# An antibody Fv against primosomal replication protein N

The target is primosomal replication protein N from Chitinibacteraceae, possibly just one domain of it: MTKSNRVLLYGTLIEKQTLRVTPAGIPVLELVVLHESEQLENDTPRRVTLEAPARASGPVAEALSKLQIGQELKVAGFLVSMGQKFRRRLVLHIEQYELLN

The starting antibody Fv is: VH: QVQLVQSGGGVVQPRRSLRLSCAASGFTIGDSVTHWVRQAPGKGLEWVAVIYPNGNYKYYADSVKGRFTVSRDNSKNTLYLQMNSLRAEDTSVYYCARQDVTEEDDYYYSSGLGTWGQGTLVTVSS VL: QPVLTQPPSASGSPGQRVTISCSGSSSNTGGYAVNWYQQLPGTAPKLLIYSDDKRSSGVPDRFSGSKSGTSASLAISGLQSEDEAVYYCAAYDFSGNPNLVFGGGTKLTVL

Folding the sequences together gives this model.
């Protein structure tokens, strides 16, 4: 049984890096998704703004690499650390995405 | 002092086999991304194959897939290209090359081929 | 599979500036870094430029690289007779598997 680790985020693609490859030859894309929303916290509206560092691999990475900066999208995936040395630096690993508009 | 030294070329008849060797010094072949690139006489560079550090990850150009096998022997620090069912169009100088690791992230590879062997000629003729 | 397109030849006089283009697609030069190689007659290729615009160790600063969209360019200023060589661009291409693709090469003649 896999413990749950799921994130769904609406946002805008504001940064993407050049595709790189893993030691297994799998494409990896590093990108940033800007999220802006209004959330209810104890029935009180709260403005939420964040820039989520994100990563994708394989076919999803290749597809995302073709998007233009400014593209609105919905991303789904799970949280990972940036690496063994940066366990407190969270990265959204995107498994799926859907273009908005 | 990283270096790649090649051997194993020669003249061979069509449909025969040949194995090329590429001995590495100054770095560990098993921790590296290494490629085979060939160049037909008077022509440009053509990528042939790659082997990655992670296990059995090997990829081939369509022109050689099913006929060529890239491999390495970590105890000898040596890269190999086994070429089977050779054809006249396989006639080329064959280079082995190591892909550099970028300074940004030691486990992601995005750089070019910074170390090349001297090349070995394979001539396939009847 | 898309081929990286280079002019087959280029020329210039000593001291001049020459540029060599490399045209690819969204599946190679658009997504992946472009590298440039110099091949002197009778020798193995030598890495000249990596990561679009970074010079390899020992490469003079008169060599420079750039990329815009899917098109890359190698510029050589202060042209010298020893620059006479064939120049190749290269990038990964993600047509299913990571493959390395090369341009057809540009033969540079120094007049």

The site centers on target L19 through V28, a stretch of strand and loop, with E62 and K66 on a nearby helix. Antibody residues are called heavy or light and numbered sequentially along each chain. Every structure here, and every gain, loss or tie, is computed rather than measured. Each round makes swaps in the incumbent, the best design so far.

## The heavy loops around target P23

Heavy Y52 lies against target P23, A24 and G25, heavy Y107 touches P23, and heavy Y109 contacts T22 and P23 while sharing a backbone hydrogen bond with V21. What do heavy Y52->A, Y107->M and Y109->F do together? They are predicted to diminish binding. The variant has no reliable pose, so its contacts cannot be read. Losing the ring at heavy 52 is a plausible but unproven cause.

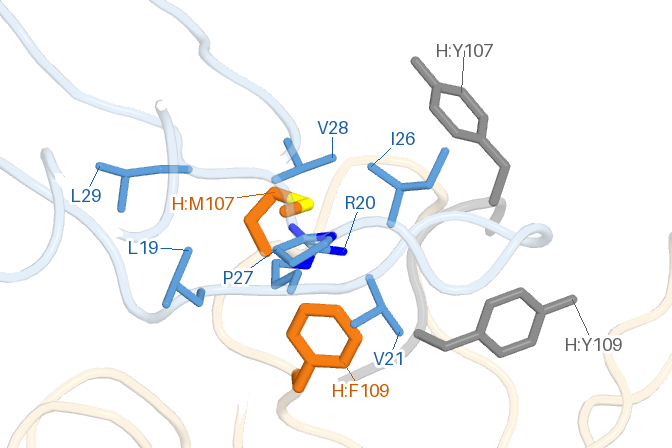
Heavy Y107->M and Y109->F overlaid on the earlier pose near target R20, V21 and V28, with old side chains gray, new ones orange and target residues blue. Only one of the repeated predictions is pictured each time, with dashes for its possible hydrogen bonds; the text counts only contacts that most of the models share.

Heavy P53 and Y107 both rest on target P23. How do heavy P53->V and Y107->V fare? The modelled interaction gets stronger, and this becomes the incumbent. Heavy V53 forms a backbone hydrogen bond with P23, perhaps because valine has the amide hydrogen that proline lacks, while heavy V107 only grazes target R55. The pose also shifts: heavy V33 and V101 reach P23, and heavy Y57 and Y59 leave A24. Neither swap can take sole credit.

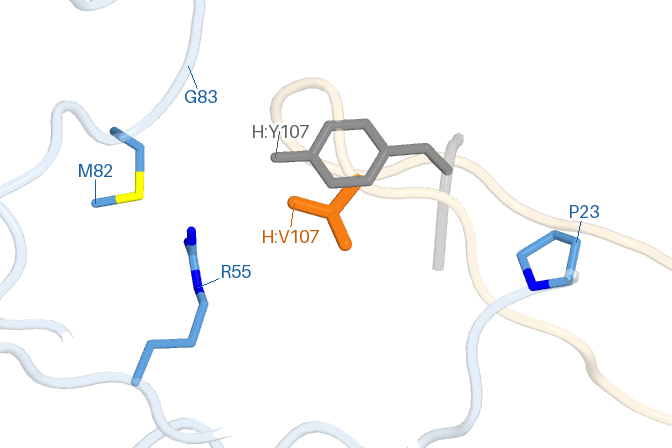
Heavy Y107->V with target P23, R55, M82 and G83.

With heavy Y52 covering target P23 through G25 and heavy V107 skimming R55, what comes of heavy Y52->F and V107->E? The pair outperforms in silico and is carried forward. Heavy F52 keeps the same contacts, so the hydroxyl looks dispensable. Heavy E107 may suit the positive charge of R55, but it hardly touches it, and heavy Y109 loses a hydrogen bond to target E30. The contacts leave the gain unexplained.

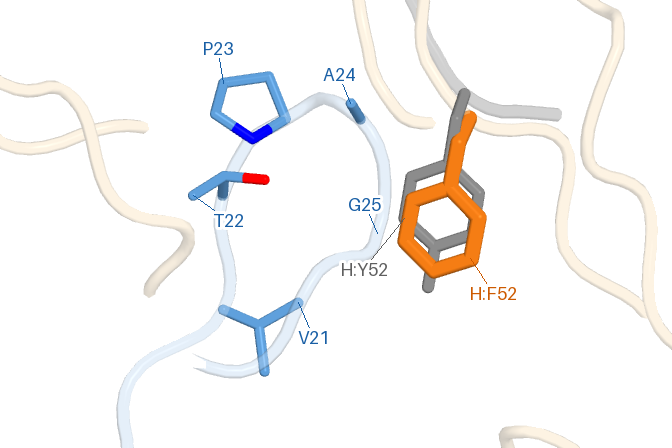
Heavy Y52->F with target P23, A24 and G25.

Heavy E104 forms a salt bridge with target R20, heavy Y108 leans on P23, and light G31 shares a backbone hydrogen bond with L19. What follows from heavy E104->D, heavy Y108->P and light G31->A? Predicted binding is sharply reduced, and no dependable pose emerges. A shorter acid and a stiffer backbone might together misplace CDR-H3, but that is conjecture.

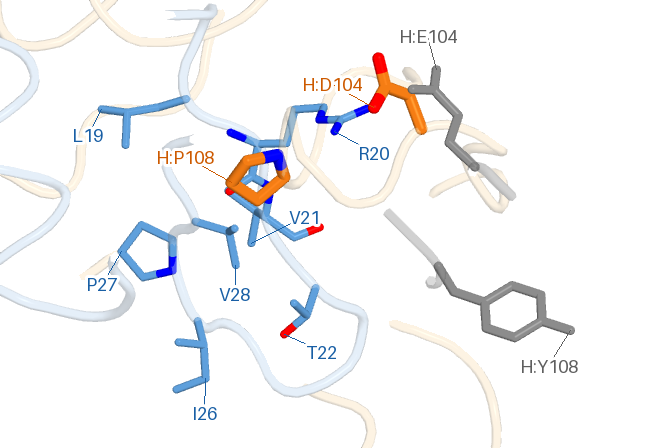
Heavy Y108->P and E104->D overlaid on the earlier pose near target R20, V21 and T22.

What if heavy Y108->P and light G31->A come instead with heavy S110->L, replacing a serine that hydrogen-bonds to the backbone of target V21? Predicted binding is improved, and all three swaps enter the incumbent. Heavy P108 and light A31 preserve their predecessors' contacts. Heavy L110 gives up the side-chain hydrogen bond, keeps the backbone one, and nestles against V21, T22 and P23. That added nonpolar contact is the likeliest source of the gain, though it is not tested alone.

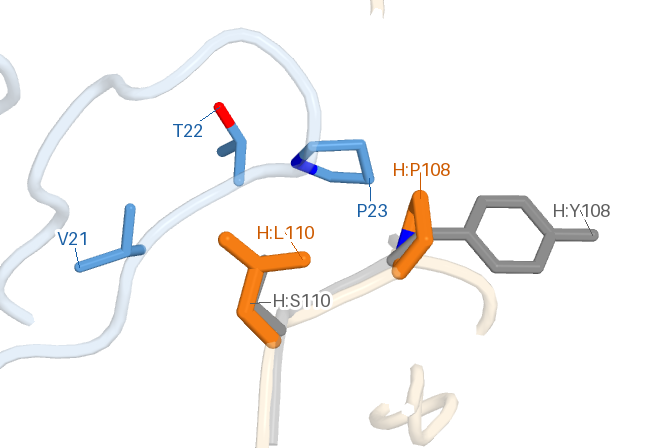
Heavy S110->L and Y108->P with target V21, T22 and P23.

## The light chain near target L19

Light Y32 touches target L19, V21, P27 and E62, with a hydrogen bond to E62, while light S56 has no lasting contact. Do light Y32->F and S56->L matter? Predicted binding is about the same, so the incumbent stays. Light F32 retains only L19 and V21, and light L56 remains away from the target. The ring may matter more than its hydroxyl.

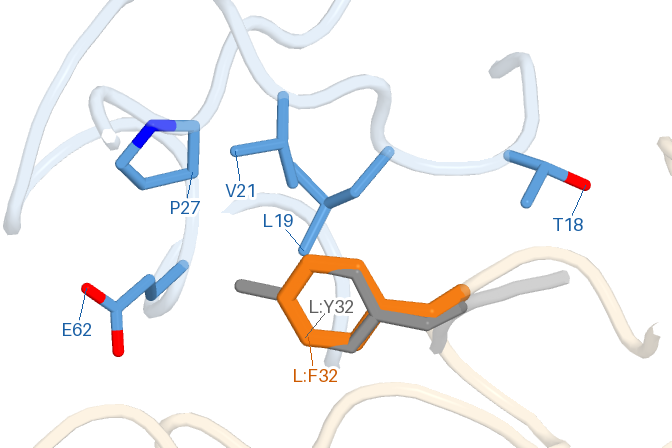
Light Y32->F with target L19, V21, P27 and E62.

Heavy E104 pairs with target R20, light A31 bonds to the L19 backbone, and light A33 brushes T18 and L19. What about heavy E104->D with light A31->S and A33->P? The modelled interaction holds level. The salt bridge and backbone bond survive, and light P33 settles on T18, but heavy D104 sits near the like charge of target E30. Small effects may cancel. Evidently the aspartate need not ruin the pose.

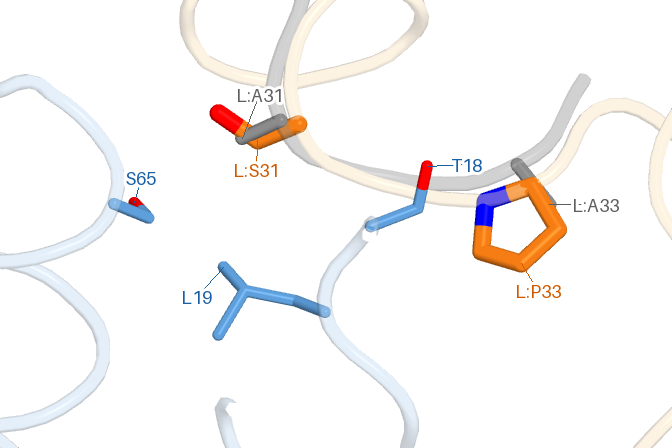
Light A31->S and A33->P with target T18, L19 and S65.

What does light Y32->F do alone, removing the hydroxyl that bonds to target E62? It ties with the incumbent in silico. The ring stays on L19 and V21 and lets go of P27 and E62. The hydrogen bond seems to add little, perhaps because water can satisfy the same groups.

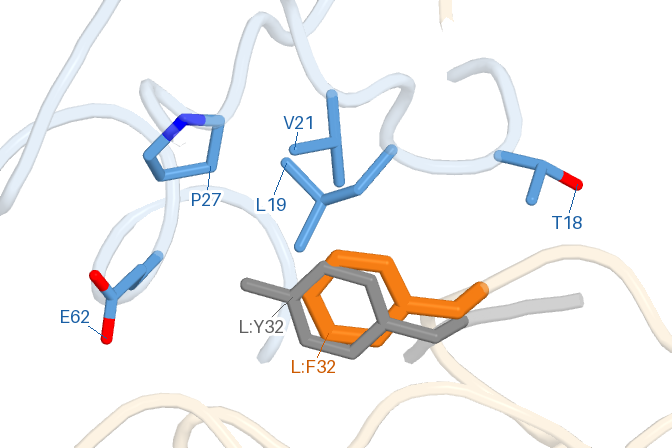
Light Y32->F with target L19, V21, P27 and E62.

Suppose light Y32->F is joined by heavy E104->D, at the bridge to target R20, and heavy S111->T, at a position with no regular contact? Predicted binding is essentially unchanged. Light F32 again holds L19 and V21, while neither heavy D104 nor T111 engages the target steadily. The R20 salt bridge also appears expendable here.

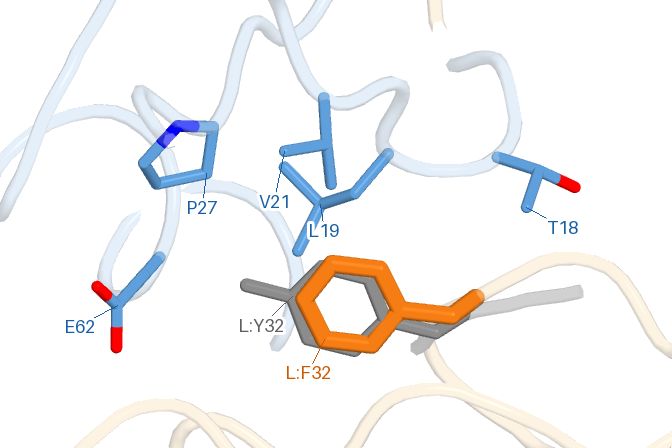
Light Y32->F with target L19, V21, P27 and E62.

Heavy D106 just reaches target K85, and light Y32 spans L19, V21, P27 and E62. How does the design respond to heavy D106->Q and light Y32->G? It underperforms in silico. Heavy Q106 gains a hydrogen bond to the target Q84 backbone and light F94 picks up L19, but light G32 only skims T18 and L19. Since phenylalanine is tolerated there, the missing ring is the likelier cause.

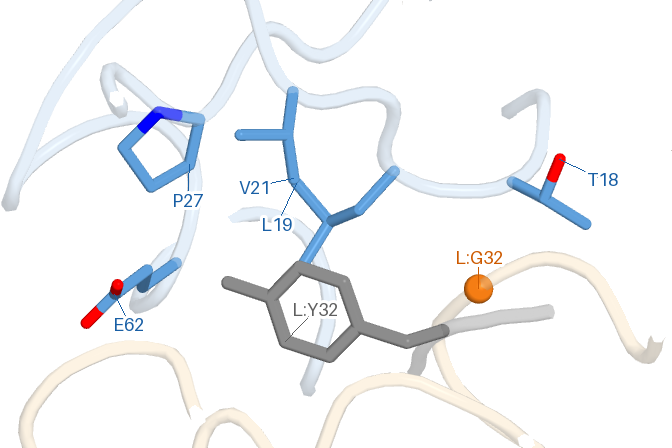
Light Y32->G with target T18, L19, V21, P27 and E62.

## Target P23 and its charged surroundings

Heavy V33 sits on target P23, and heavy D106 lies at the fringe of K85. What is the effect of heavy V33->D and D106->K? The modelled interaction gets weaker. Heavy D33 puts a charge against the nonpolar proline, and heavy K106 faces the like charge of K85; either could be costly. Heavy V53 loses its backbone bond and light Y92 leaves target V21. New links from heavy E107 to target R55 and light S27 to K66 do not compensate.

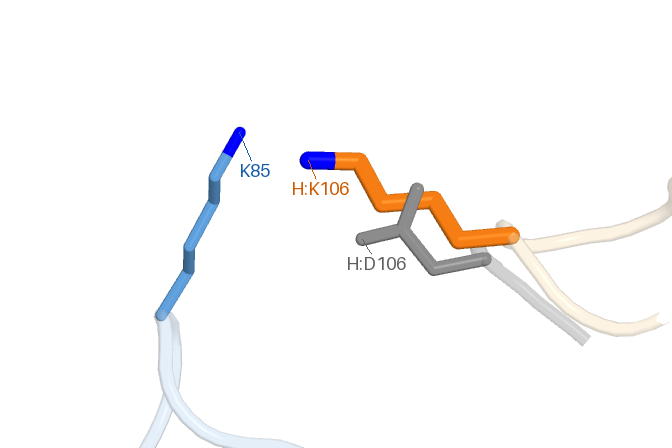
Heavy D106->K with target K85.

Heavy V33 and L110 both meet target P23, the leucine also covering V21 and T22, while light D52 grazes T18. What happens with heavy V33->T, heavy L110->Y and light D52->Y? These swaps are predicted to diminish binding. Heavy Y110 adds contact with G25 and a hydrogen bond to the P23 backbone, and light Y52 rests on T18. However, heavy T33 and V53 largely or wholly leave P23, and heavy F52 loses A24. The bulky heavy Y110 may crowd out its neighbors.

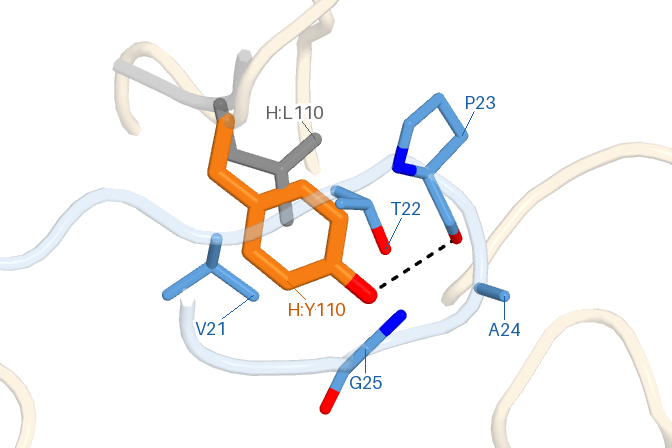
Heavy L110->Y with target V21 through G25.

Heavy E104 bridges to target R20, light Y32 stretches from L19 to E62, and light F94 covers V21 and P27. Where do heavy E104->W, light Y32->I and light F94->K lead? The variant underperforms badly in silico. Heavy W104 lies against R20 without a salt bridge, and light I32 and K94 touch only L19. Stripping both rings from V21 and P27 probably does much of the harm, despite a new bridge from heavy D105 to target R55.

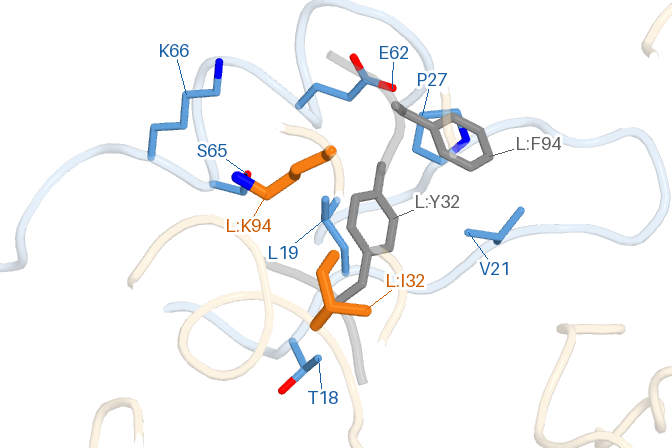
Light Y32->I and F94->K with target L19, V21, P27 and E62.

## The loops on either side of target V21

Heavy N54 has no settled contact, whereas light Y32 bonds to target E62. Do heavy N54->E and light Y32->F shift the balance? Predicted binding stays about where it is. Heavy E54 merely brushes target A24, which offers no charged partner, and light F32 keeps L19 and V21.

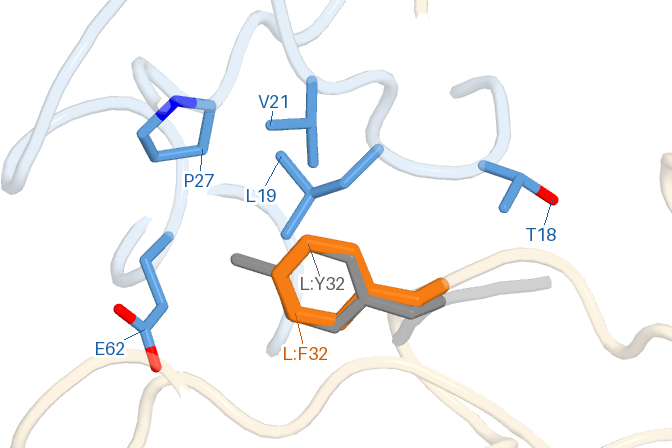
Light Y32->F with target L19, V21, P27 and E62.

Heavy Y109 now lies across target R20, T22 and V28. What does heavy Y109->W do by itself? It is predicted to boost binding and joins the incumbent. The tryptophan keeps those contacts and adds V21 and R55. Its broader ring probably fits this surface better, since aromatic faces pair well with arginine. Heavy E107 also gains a salt bridge with R55, and light S27 a hydrogen bond to target K66.

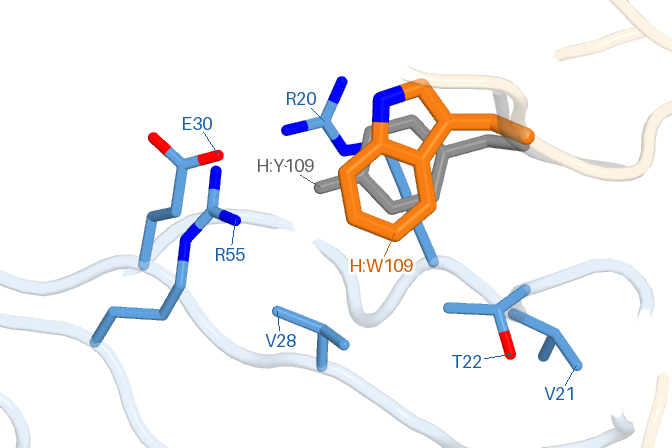
Heavy Y109->W with target R20, V21, T22, V28 and R55.

How about heavy D106->G, which removes a side chain faintly touching target K85, along with light Y32->F at the E62 hydrogen bond? The modelled interaction is about as strong as before. Heavy G106 makes no consistent contact, and light F32 holds L19, V21 and P27. The aspartate apparently contributes little.

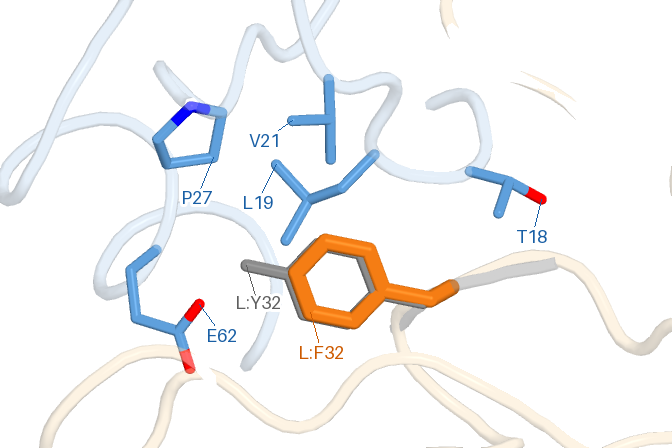
Light Y32->F with target L19, V21, P27 and E62.

Light Y92 presses on target V21. What does light Y92->W bring? Predicted binding is unchanged or nearly so. The tryptophan still touches only V21, although light F94 gains target G25. The extra ring area seems to find nothing more to cover.

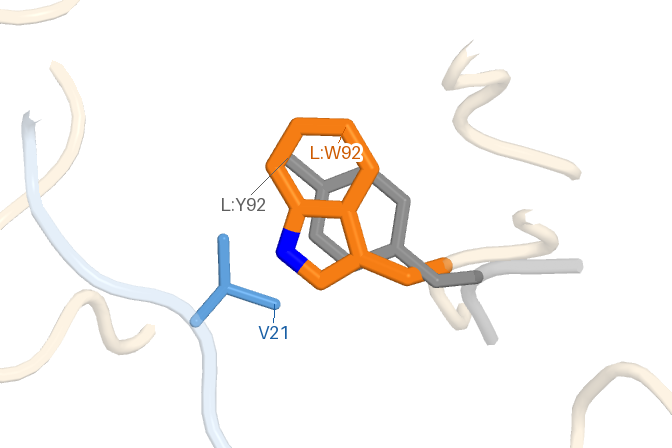
Light Y92->W with target V21.

Light Y32 reaches target E62, and light N99 makes no stable contact. What do light Y32->F and N99->R yield? They match the incumbent in silico and are not kept. Light F32 stays on L19, V21 and P27, and light R99 finds no partner, which may be why its charge has little effect.

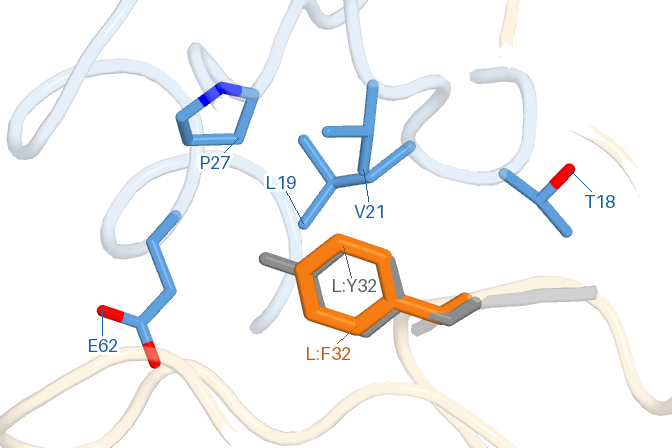
Light Y32->F with target L19, V21, P27 and E62.

## The whole interface

The best design carries heavy Y52->F, P53->V, Y107->E, Y108->P, Y109->W and S110->L, plus light G31->A. It far outperforms the start in silico, with a confidently predicted interface.

Its sequence is: VH: QVQLVQSGGGVVQPRRSLRLSCAASGFTIGDSVTHWVRQAPGKGLEWVAVIFVNGNYKYYADSVKGRFTVSRDNSKNTLYLQMNSLRAEDTSVYYCARQDVTEEDDEPWLSGLGTWGQGTLVTVSS VL: QPVLTQPPSASGSPGQRVTISCSGSSSNTGAYAVNWYQQLPGTAPKLLIYSDDKRSSGVPDRFSGSKSGTSASLAISGLQSEDEAVYYCAAYDFSGNPNLVFGGGTKLTVL

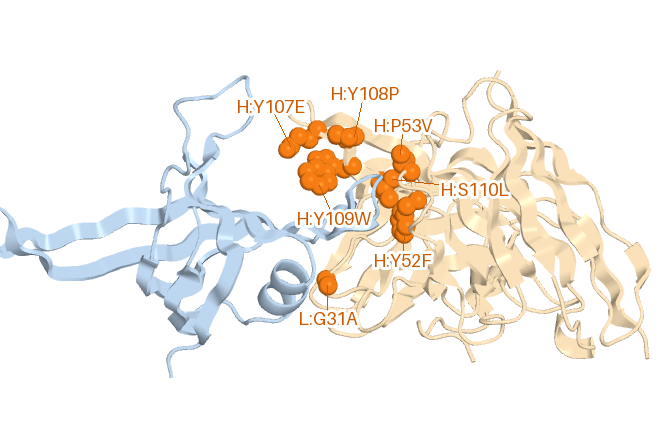
The final complex, with the target pale blue, the binder pale orange and the side chains that differ from the start as orange spheres.

The predictions favor a close nonpolar enclosure of target P23, built from heavy V33, F52, V53, P108 and L110. Three backbone hydrogen bonds align the binder: heavy V53 to target P23, heavy L110 to V21, and light A31 to L19. Tryptophan at heavy 109, spanning target R20 through T22, V28 and R55, is the only swap shown to help on its own.

On the light chain, the models favor aromatic rings at 32, 92 and 94 over target L19, V21 and P27. Tyrosine or phenylalanine serves at light 32, and tyrosine or tryptophan at light 92. Acids at heavy 104 and 107 complement target R20 and R55, though the R20 bridge can be lost at little predicted cost.

The predictions disfavor designs that remove the rings at heavy 52, light 32 or light 94, put a polar residue at heavy 33, enlarge heavy 110 to tyrosine, or set a lysine against target K85. Each of those changes comes with others, so these warnings remain inferences.